Designing a minibinder for an acidic site on a DUF3892 protein

An acidic surface poses a chemical problem: its carboxylates are well hydrated, and a binder must compensate for any water it displaces. The target here was a DUF3892 domain-containing protein from Halobacteria, with a site where such groups lay among a few nonpolar side chains. All structures and binding effects below were computed, and would need experiments to confirm them.

Target sequence: MAYPVECVNTSDSSDYDDCRCITTIGIPSKGGGTNTYTPERIHDRIEDEDEEFYVEYQGSRTYLDAVQDGSTKYVRTEPNDTPQDNLLKQPSC

Starting binder, 64 residues: DLPPGYMYRELKKDFKKLGEKEFIKLVKKIKKDKKLFNELLKYLKNSGTKRDKAILKIFKKVSQ

The two are predicted to dock like this:
């Protein structure tokens, strides 16, 4: 089952301008509204639960990939870290 | 032509679904398309996950 990302929050104090600056990822709730998760939790849902997450951008789905930098687990839509990642283009939660 | 990101995600599903022998056979077939093989290596090298490190090891073995 694939889940849409509705929103993301980022940290202004982060040293990163790519997806490593994301603090919160919002997913639709069953009862309406939005459940929020850390990037680490979404990473583990991808890797351990075989769940899929996507963002819609300009009519297309771009899927999230689980990524790890040392001990830091996160997610992104591109094969490299970039400030232009579609995940960063989502509205704030 | 399917996007490299789609092929990468399918490869990860195949790794979980297939036995080791069948997965190695799949990787050998992928290697025949050198462009696709190299694009998948890019994803695998940049991921840092345990699953992708295991897959990368197989890609490197097949590429020797």
């Amino acid at each position: 089952m694939a889940y849409p990302v509705e929103c993301v929050n980022t940290s202004d104090s982060s040293d990163y301008d790519d997806c490593r600056c994301i603090t919160t990822i919002g997913i639709p709730s069953k009862g309406g509204g939005t459940n929020t998760y850390t990037p680490e939790r979404i990473h583990d849902r991808i890797e351990d639960e075989d769940e899929e997450f996507y963002v819609e951008y300009q009519g297309s789905r771009t899927y999230l990939d689980a990524v790890q930098d040392g001990s830091t687990k996160y997610v992104r839509t591109e094969p490299n870290d970039t400030p232009q990642d579609n995940l960063l283009k989502q509205p704030s939660c | 032509d399917l996007p490299p990101g789609y092929m990468y995600r399918e490869l990860k599903k195949d790794f979980k679904k297939l036995g080791e022998k069948e997965f190695i056979k799949l990787v050998k077939k992928i290697k025949k398309d050198k462009k696709l093989f190299n694009e998948l290596l890019k994803y695998l090298k940049n991921s840092g996950t345990k699953r992708d490190k295991a897959i990368l090891k197989i890609f490197k073995k097949v590429s020797q």

On the binder's first helix, Tyr8 rested against target Asp65, while Arg9, Lys13 and Lys16 formed salt bridges with target Asp65, Glu52 and Asp50, respectively. The third helix and the following loop met target Val67, Gln68 and the stretch around Pro79, and Arg51 on the fourth helix paired with target Glu47. Each step made swaps in the parent, meaning the best design so far.

The first step changed Pro3 to Ser and Asn46 to Asp, and predicted binding improved greatly. Asn46, on the third helix, had hydrogen-bonded to target Arg76, Pro79 and Asn80. Asp instead formed a salt bridge with Arg76, although it sat near the like charge of target Asp81, and binder Asp52 now lay near target Glu47. The new charge pair plausibly outweighed those costs, but a contribution from position 3, which made no lasting contact, could not be excluded. Both swaps were carried forward.

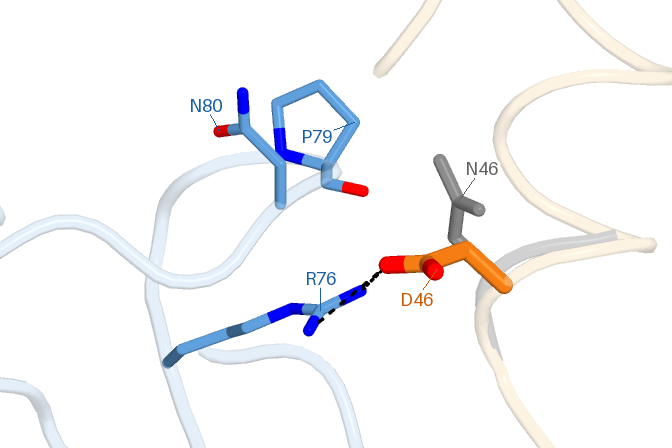
Asn46 to Asp beside target Arg76, Pro79 and Asn80, with the old side chain gray, the new one orange and target residues blue. The close-ups each come from a single predicted structure, whose polar contacts are dashed; only those that persist from model to model count as bonds in the text.

The second step changed Gly48 to Ala and Thr49 to Val, and the model suggested much looser binding than the parent's. In this loop, Gly48 had grazed target Gln68 and Thr49 had leaned on target Val67. The variant could not be placed reliably. The loop may need glycine's backbone freedom, or the hydroxyl that distinguishes threonine from valine.

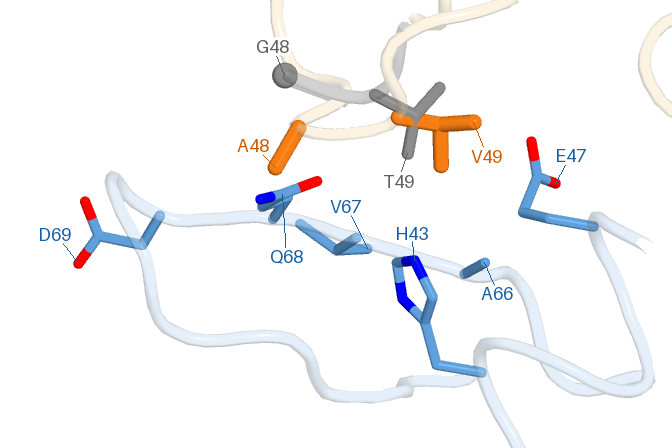
Gly48 to Ala and Thr49 to Val, overlaid on the parent's pose near target Ala66, Val67 and Gln68.

With Arg9 to Trp and Thr49 to Met, the third step gave a variant expected to bind far more weakly than the parent. Arg9 had lain against target Tyr63 while pairing with Asp65. Tryptophan cannot supply that charge, and methionine put a longer chain where Thr49 had met target Val67. Either could explain why no dependable binding arrangement emerged.

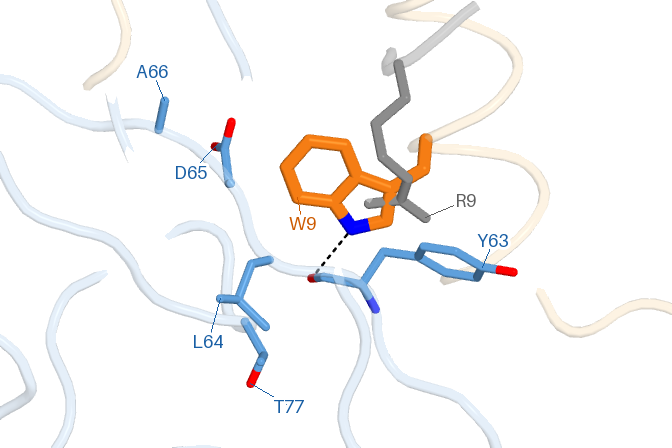
Arg9 to Trp near target Tyr63, Leu64 and Asp65.

In the fourth step, the binder with Leu40 to Val and Lys50 to Pro was predicted to outbind the parent. Position 40, on the third helix, had no persistent target contact either way. Pro50 brushed target Gln68, where lysine had held no contact, and binder Lys16 gained a hydrogen bond to the backbone of target Glu47. Proline often suits the start of a helix and may have steadied the fourth, though neither swap was tested alone. This variant became the parent.

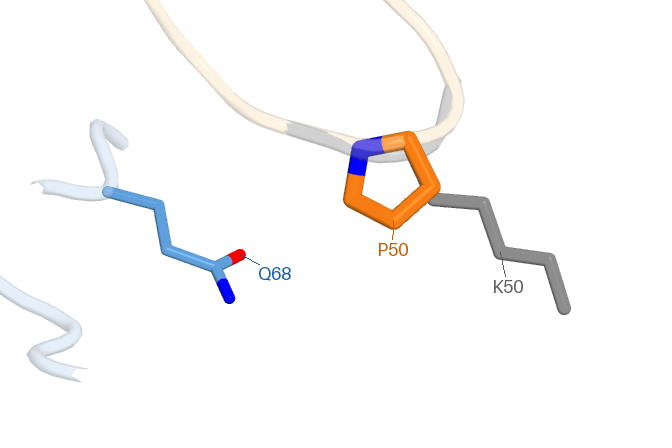
Lys50 to Pro beside target Gln68.

The fifth step combined Arg9 to Lys, Lys13 to Leu and Lys16 to Ile, which sharply weakened the computed interaction. These first-helix residues had paired with target Asp65, Glu52 and Asp50, and the variant had no clear placement. Leucine and isoleucine offer a carboxylate nothing in exchange for its water, so lost charge pairing was a likely cause.

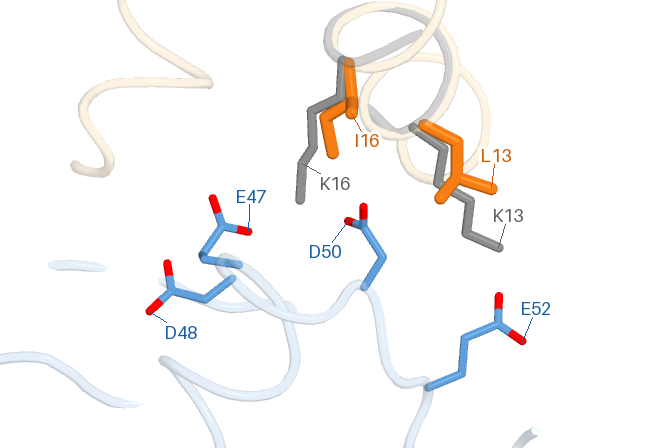
Lys13 to Leu and Lys16 to Ile, overlaid on the parent's pose near target Glu47, Asp50 and Glu52.

For the sixth step, Arg9 to Lys and Gly48 to Ser, the predicted verdict was much worse binding. No trustworthy complex remained to inspect. Lysine kept the charge but lacked arginine's flat guanidinium group, which may suit target Tyr63 and Asp65 together. Equally, serine may have strained the loop beside target Gln68.

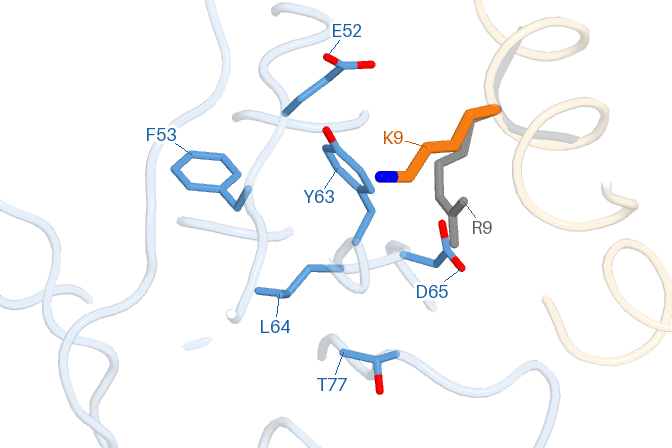
Arg9 to Lys, overlaid on the parent's pose near target Glu52, Tyr63 and Asp65.

The seventh step made Tyr43 to Leu and Thr49 to Gln, and modelling pointed to a far looser hold than the parent's. Tyr43, on the third helix, had rested on target Pro79, and Thr49 on target Val67, but the new side chains' positions were uncertain. Aromatic rings stack well against proline, so leucine may have fitted less well, and glutamine may have been too long for the loop.

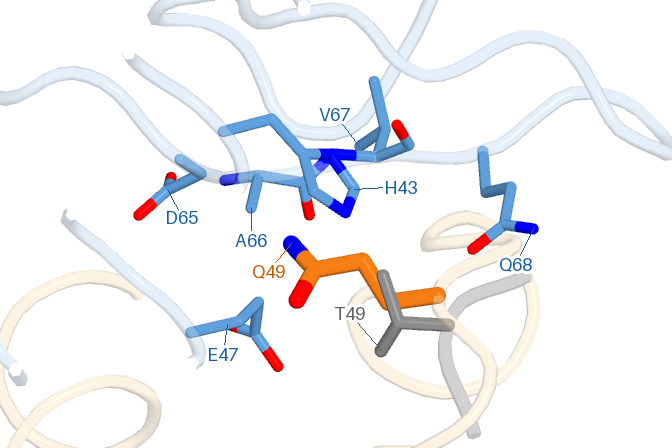
Thr49 to Gln, overlaid on the parent's pose near target Glu47, Ala66 and Val67.

After Tyr43 to Lys and Gly48 to Met in the eighth step, one would expect much weaker binding than the parent's. Position 43 traded its contact with target Pro79 for a salt bridge to Asp65, while Met48, like glycine, only skimmed target Gln68. Binder Tyr8 and Arg9 lost their hold on Asp65, and Lys16 lost its hydrogen bond to target Glu47. Lys43 seemed to compete for an acid already in use, and new contacts from Arg9 to target Glu52 and Thr49 to target Glu47 did not make up the loss.

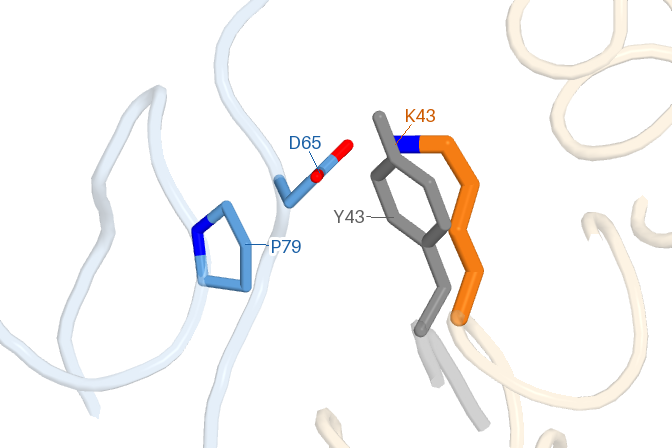
Tyr43 to Lys with target Asp65 and Pro79.

In the ninth step, the binder with Lys16 to Leu and Lys42 to Phe was predicted to underperform the parent. Leu16 gave up the salt bridge to target Asp50 and the hydrogen bond to Glu47, and binder Arg51 also lost a bridge to Asp50. On the third helix, Phe42 settled against target Pro79 and Asn80, where lysine had scarcely reached Pro79. That packing, even with new hydrogen bonds elsewhere, apparently did not repay the lost charge pairs.

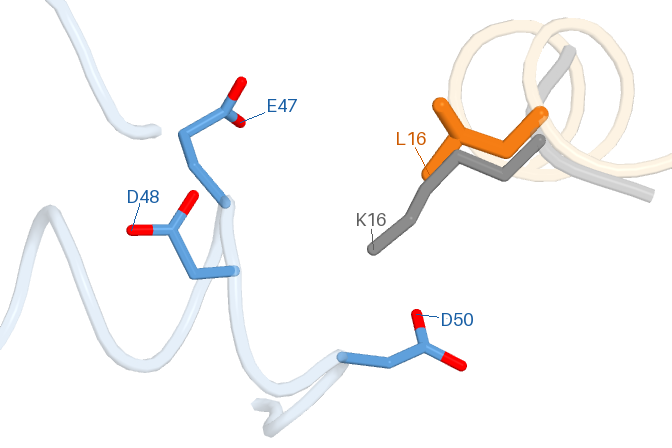
Lys16 to Leu near target Glu47, Asp48 and Asp50.

The tenth step combined Tyr6 to Ala, Gly19 to Ser and Ser63 to Ala, which strengthened the predicted interaction. These positions lay in the first helix, a loop and the fourth helix, respectively, and none held a target contact before or after. The contacts therefore did not explain the gain. All three swaps passed into the new parent.

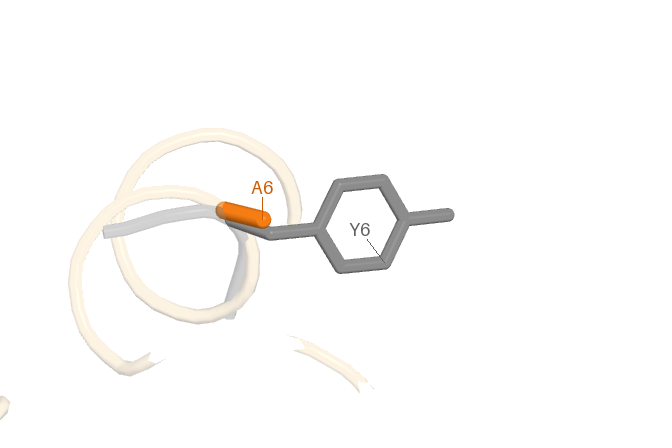
Tyr6 to Ala, with no target residue near enough to be drawn.

The binder bearing Glu10 to Lys, Lys29 to Glu and Asp46 to Ala, from the eleventh step, fell far short of the parent in predicted binding. Lys10 removed a like-charge approach to target Glu52 but found no partner, and position 29, on the second helix, stayed out of contact. In this parent Asp46 only grazed target Arg76 and Pro79, and alanine did much the same, also brushing Val67. A lost attraction to Arg76 was possible, but the contacts explained little of so large a drop.

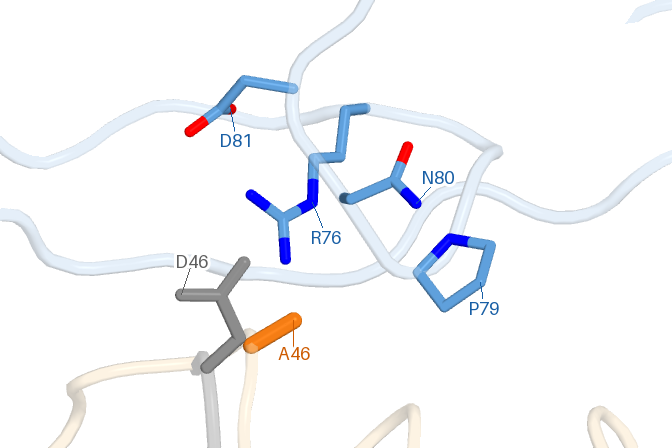
Asp46 to Ala near target Arg76, Pro79, Asn80 and Asp81.

For the twelfth step, Asp46 to Pro and Ser47 to Val, the computed verdict was a severe loss of binding. Ser47 had joined target Gln68 through a hydrogen bond between backbones, and the variant found no convincing fit. Such bonds depend on precise geometry, which proline or a branched valine could have distorted at the end of the third helix.

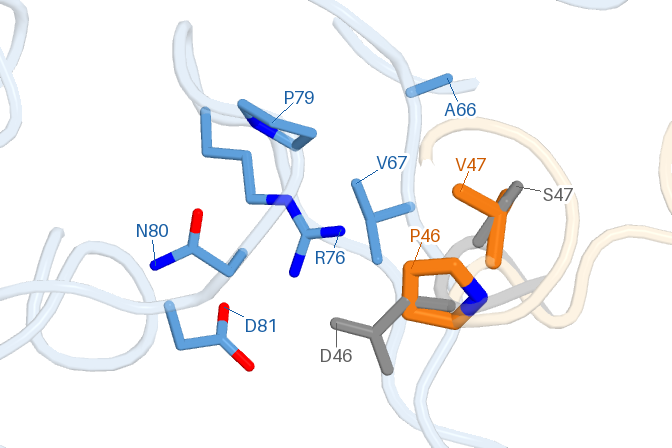
Asp46 to Pro and Ser47 to Val near target Val67, Arg76 and Pro79.

The thirteenth step made Lys13 to Tyr and Thr49 to His, and the model indicated greatly loosened binding. Lys13 had lain along target Glu52 and paired with its charge, while Thr49 now nestled against target Ala66 and Val67. With the variant's placement unresolved, the missing charge and the bulky ring in the loop were both reasonable suspects.

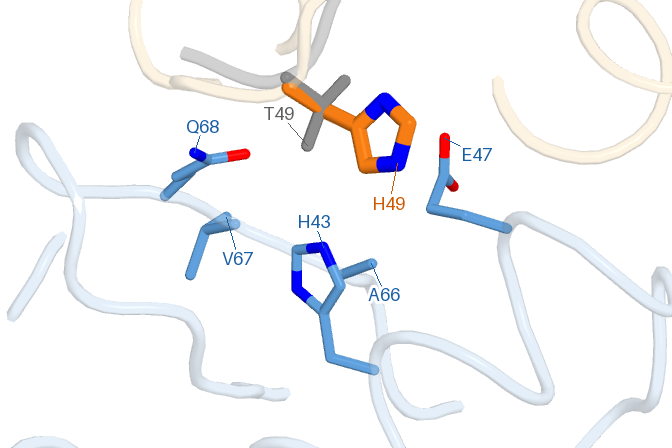
Thr49 to His, overlaid on the parent's pose near target His43, Ala66 and Val67.

With Lys12 to Tyr and Lys13 to Glu, the fourteenth step gave a variant expected to bind far less tightly than the parent. These first-helix lysines had bridged to target Glu47 and Glu52, respectively. No reliable complex was obtained, probably because one positive charge was removed and the other reversed opposite an acidic patch.

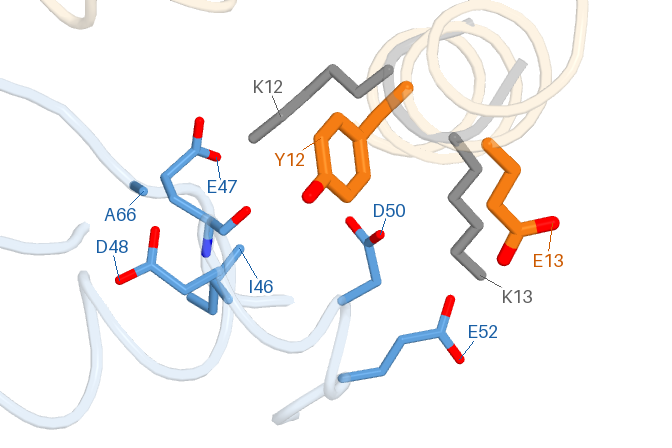
Lys12 to Tyr and Lys13 to Glu, overlaid on the parent's pose near target Glu47, Asp50 and Glu52.

In the fifteenth step, the binder with Lys12 to Asn, Pro50 to Tyr and Arg51 to Glu was predicted to trail the parent by a wide margin. Arg51 had paired with target Glu47 and Asp50 and hydrogen-bonded to the Glu47 backbone. Lys12 had shared Glu47, and Pro50 had lightly met target Gln68. The variant had no well-defined position on the target. Repulsion at Glu51 was a likely cause, though inseparable from the other swaps.

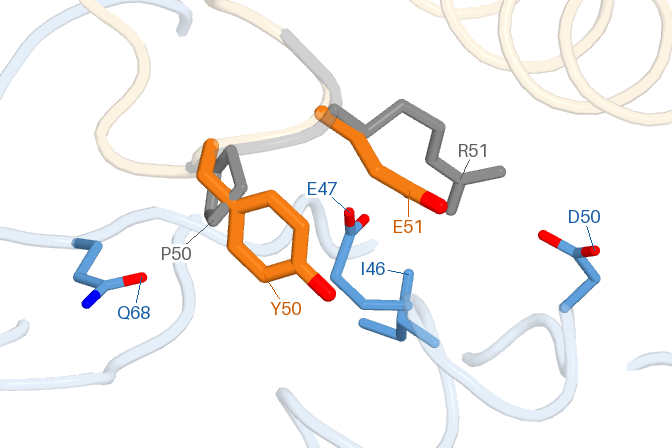
Pro50 to Tyr and Arg51 to Glu, overlaid on the parent's pose near target Glu47, Asp50 and Gln68.

The sixteenth step paired Tyr8 to Asn with Lys13 to Arg, which greatly weakened the modelled interaction. Asn8 hardly reached target Asp65, where the tyrosine had rested, and Arg13 kept the salt bridge to target Glu52 without lysine's packing. Binder Arg9 also lost its bridge to Asp65, and Arg51 its hydrogen bond to target Glu47. Since net charge was unchanged, side-chain shape appeared to matter too.

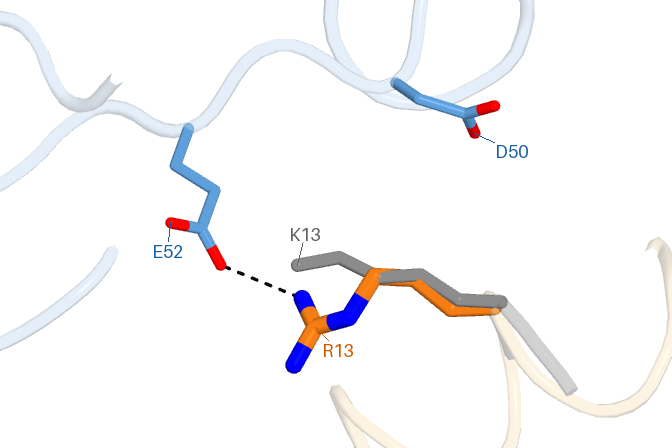
Lys13 to Arg near target Asp50 and Glu52.

The best design overall came from the tenth step and was predicted to bind far better than the start, with a confidently modelled interface. It carried Pro3 to Ser, Tyr6 to Ala, Gly19 to Ser, Leu40 to Val, Asn46 to Asp, Lys50 to Pro and Ser63 to Ala.

Final binder: DLSPGAMYRELKKDFKKLSEKEFIKLVKKIKKDKKLFNEVLKYLKDSGTPRDKAILKIFKKVAQ

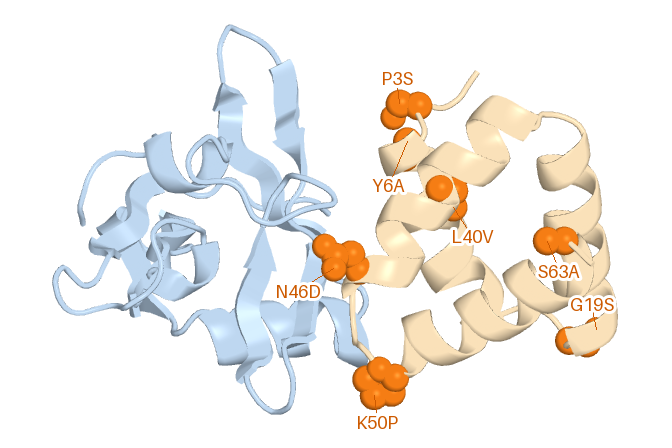
The whole final complex, with the target pale blue, the binder pale orange and side chains that differ from the start as orange spheres.

For this target, the predictions favored well-placed positive side chains on the binder: Arg9 against target Tyr63 and Asp65, Lys12 against Glu47, Lys13 against Glu52, and Lys16 and Arg51 against Glu47 and Asp50. Alongside these they favored aromatic packing, with Tyr8 on target Asp65 and Tyr43 on target Pro79. Where the binder met target Ala66, Val67, Gln68 and Arg76, they preferred an acidic Asp46, an undisturbed Ser47 backbone, and a compact Gly48 and Thr49 loop leading into Pro50.

The predictions disfavored removing or reversing those positive charges, altering the loop, and adding a rival for target Asp65. Even variants that exchanged lysine and arginine fared poorly. Because every step combined swaps, these preferences were better supported as a pattern than at any single position.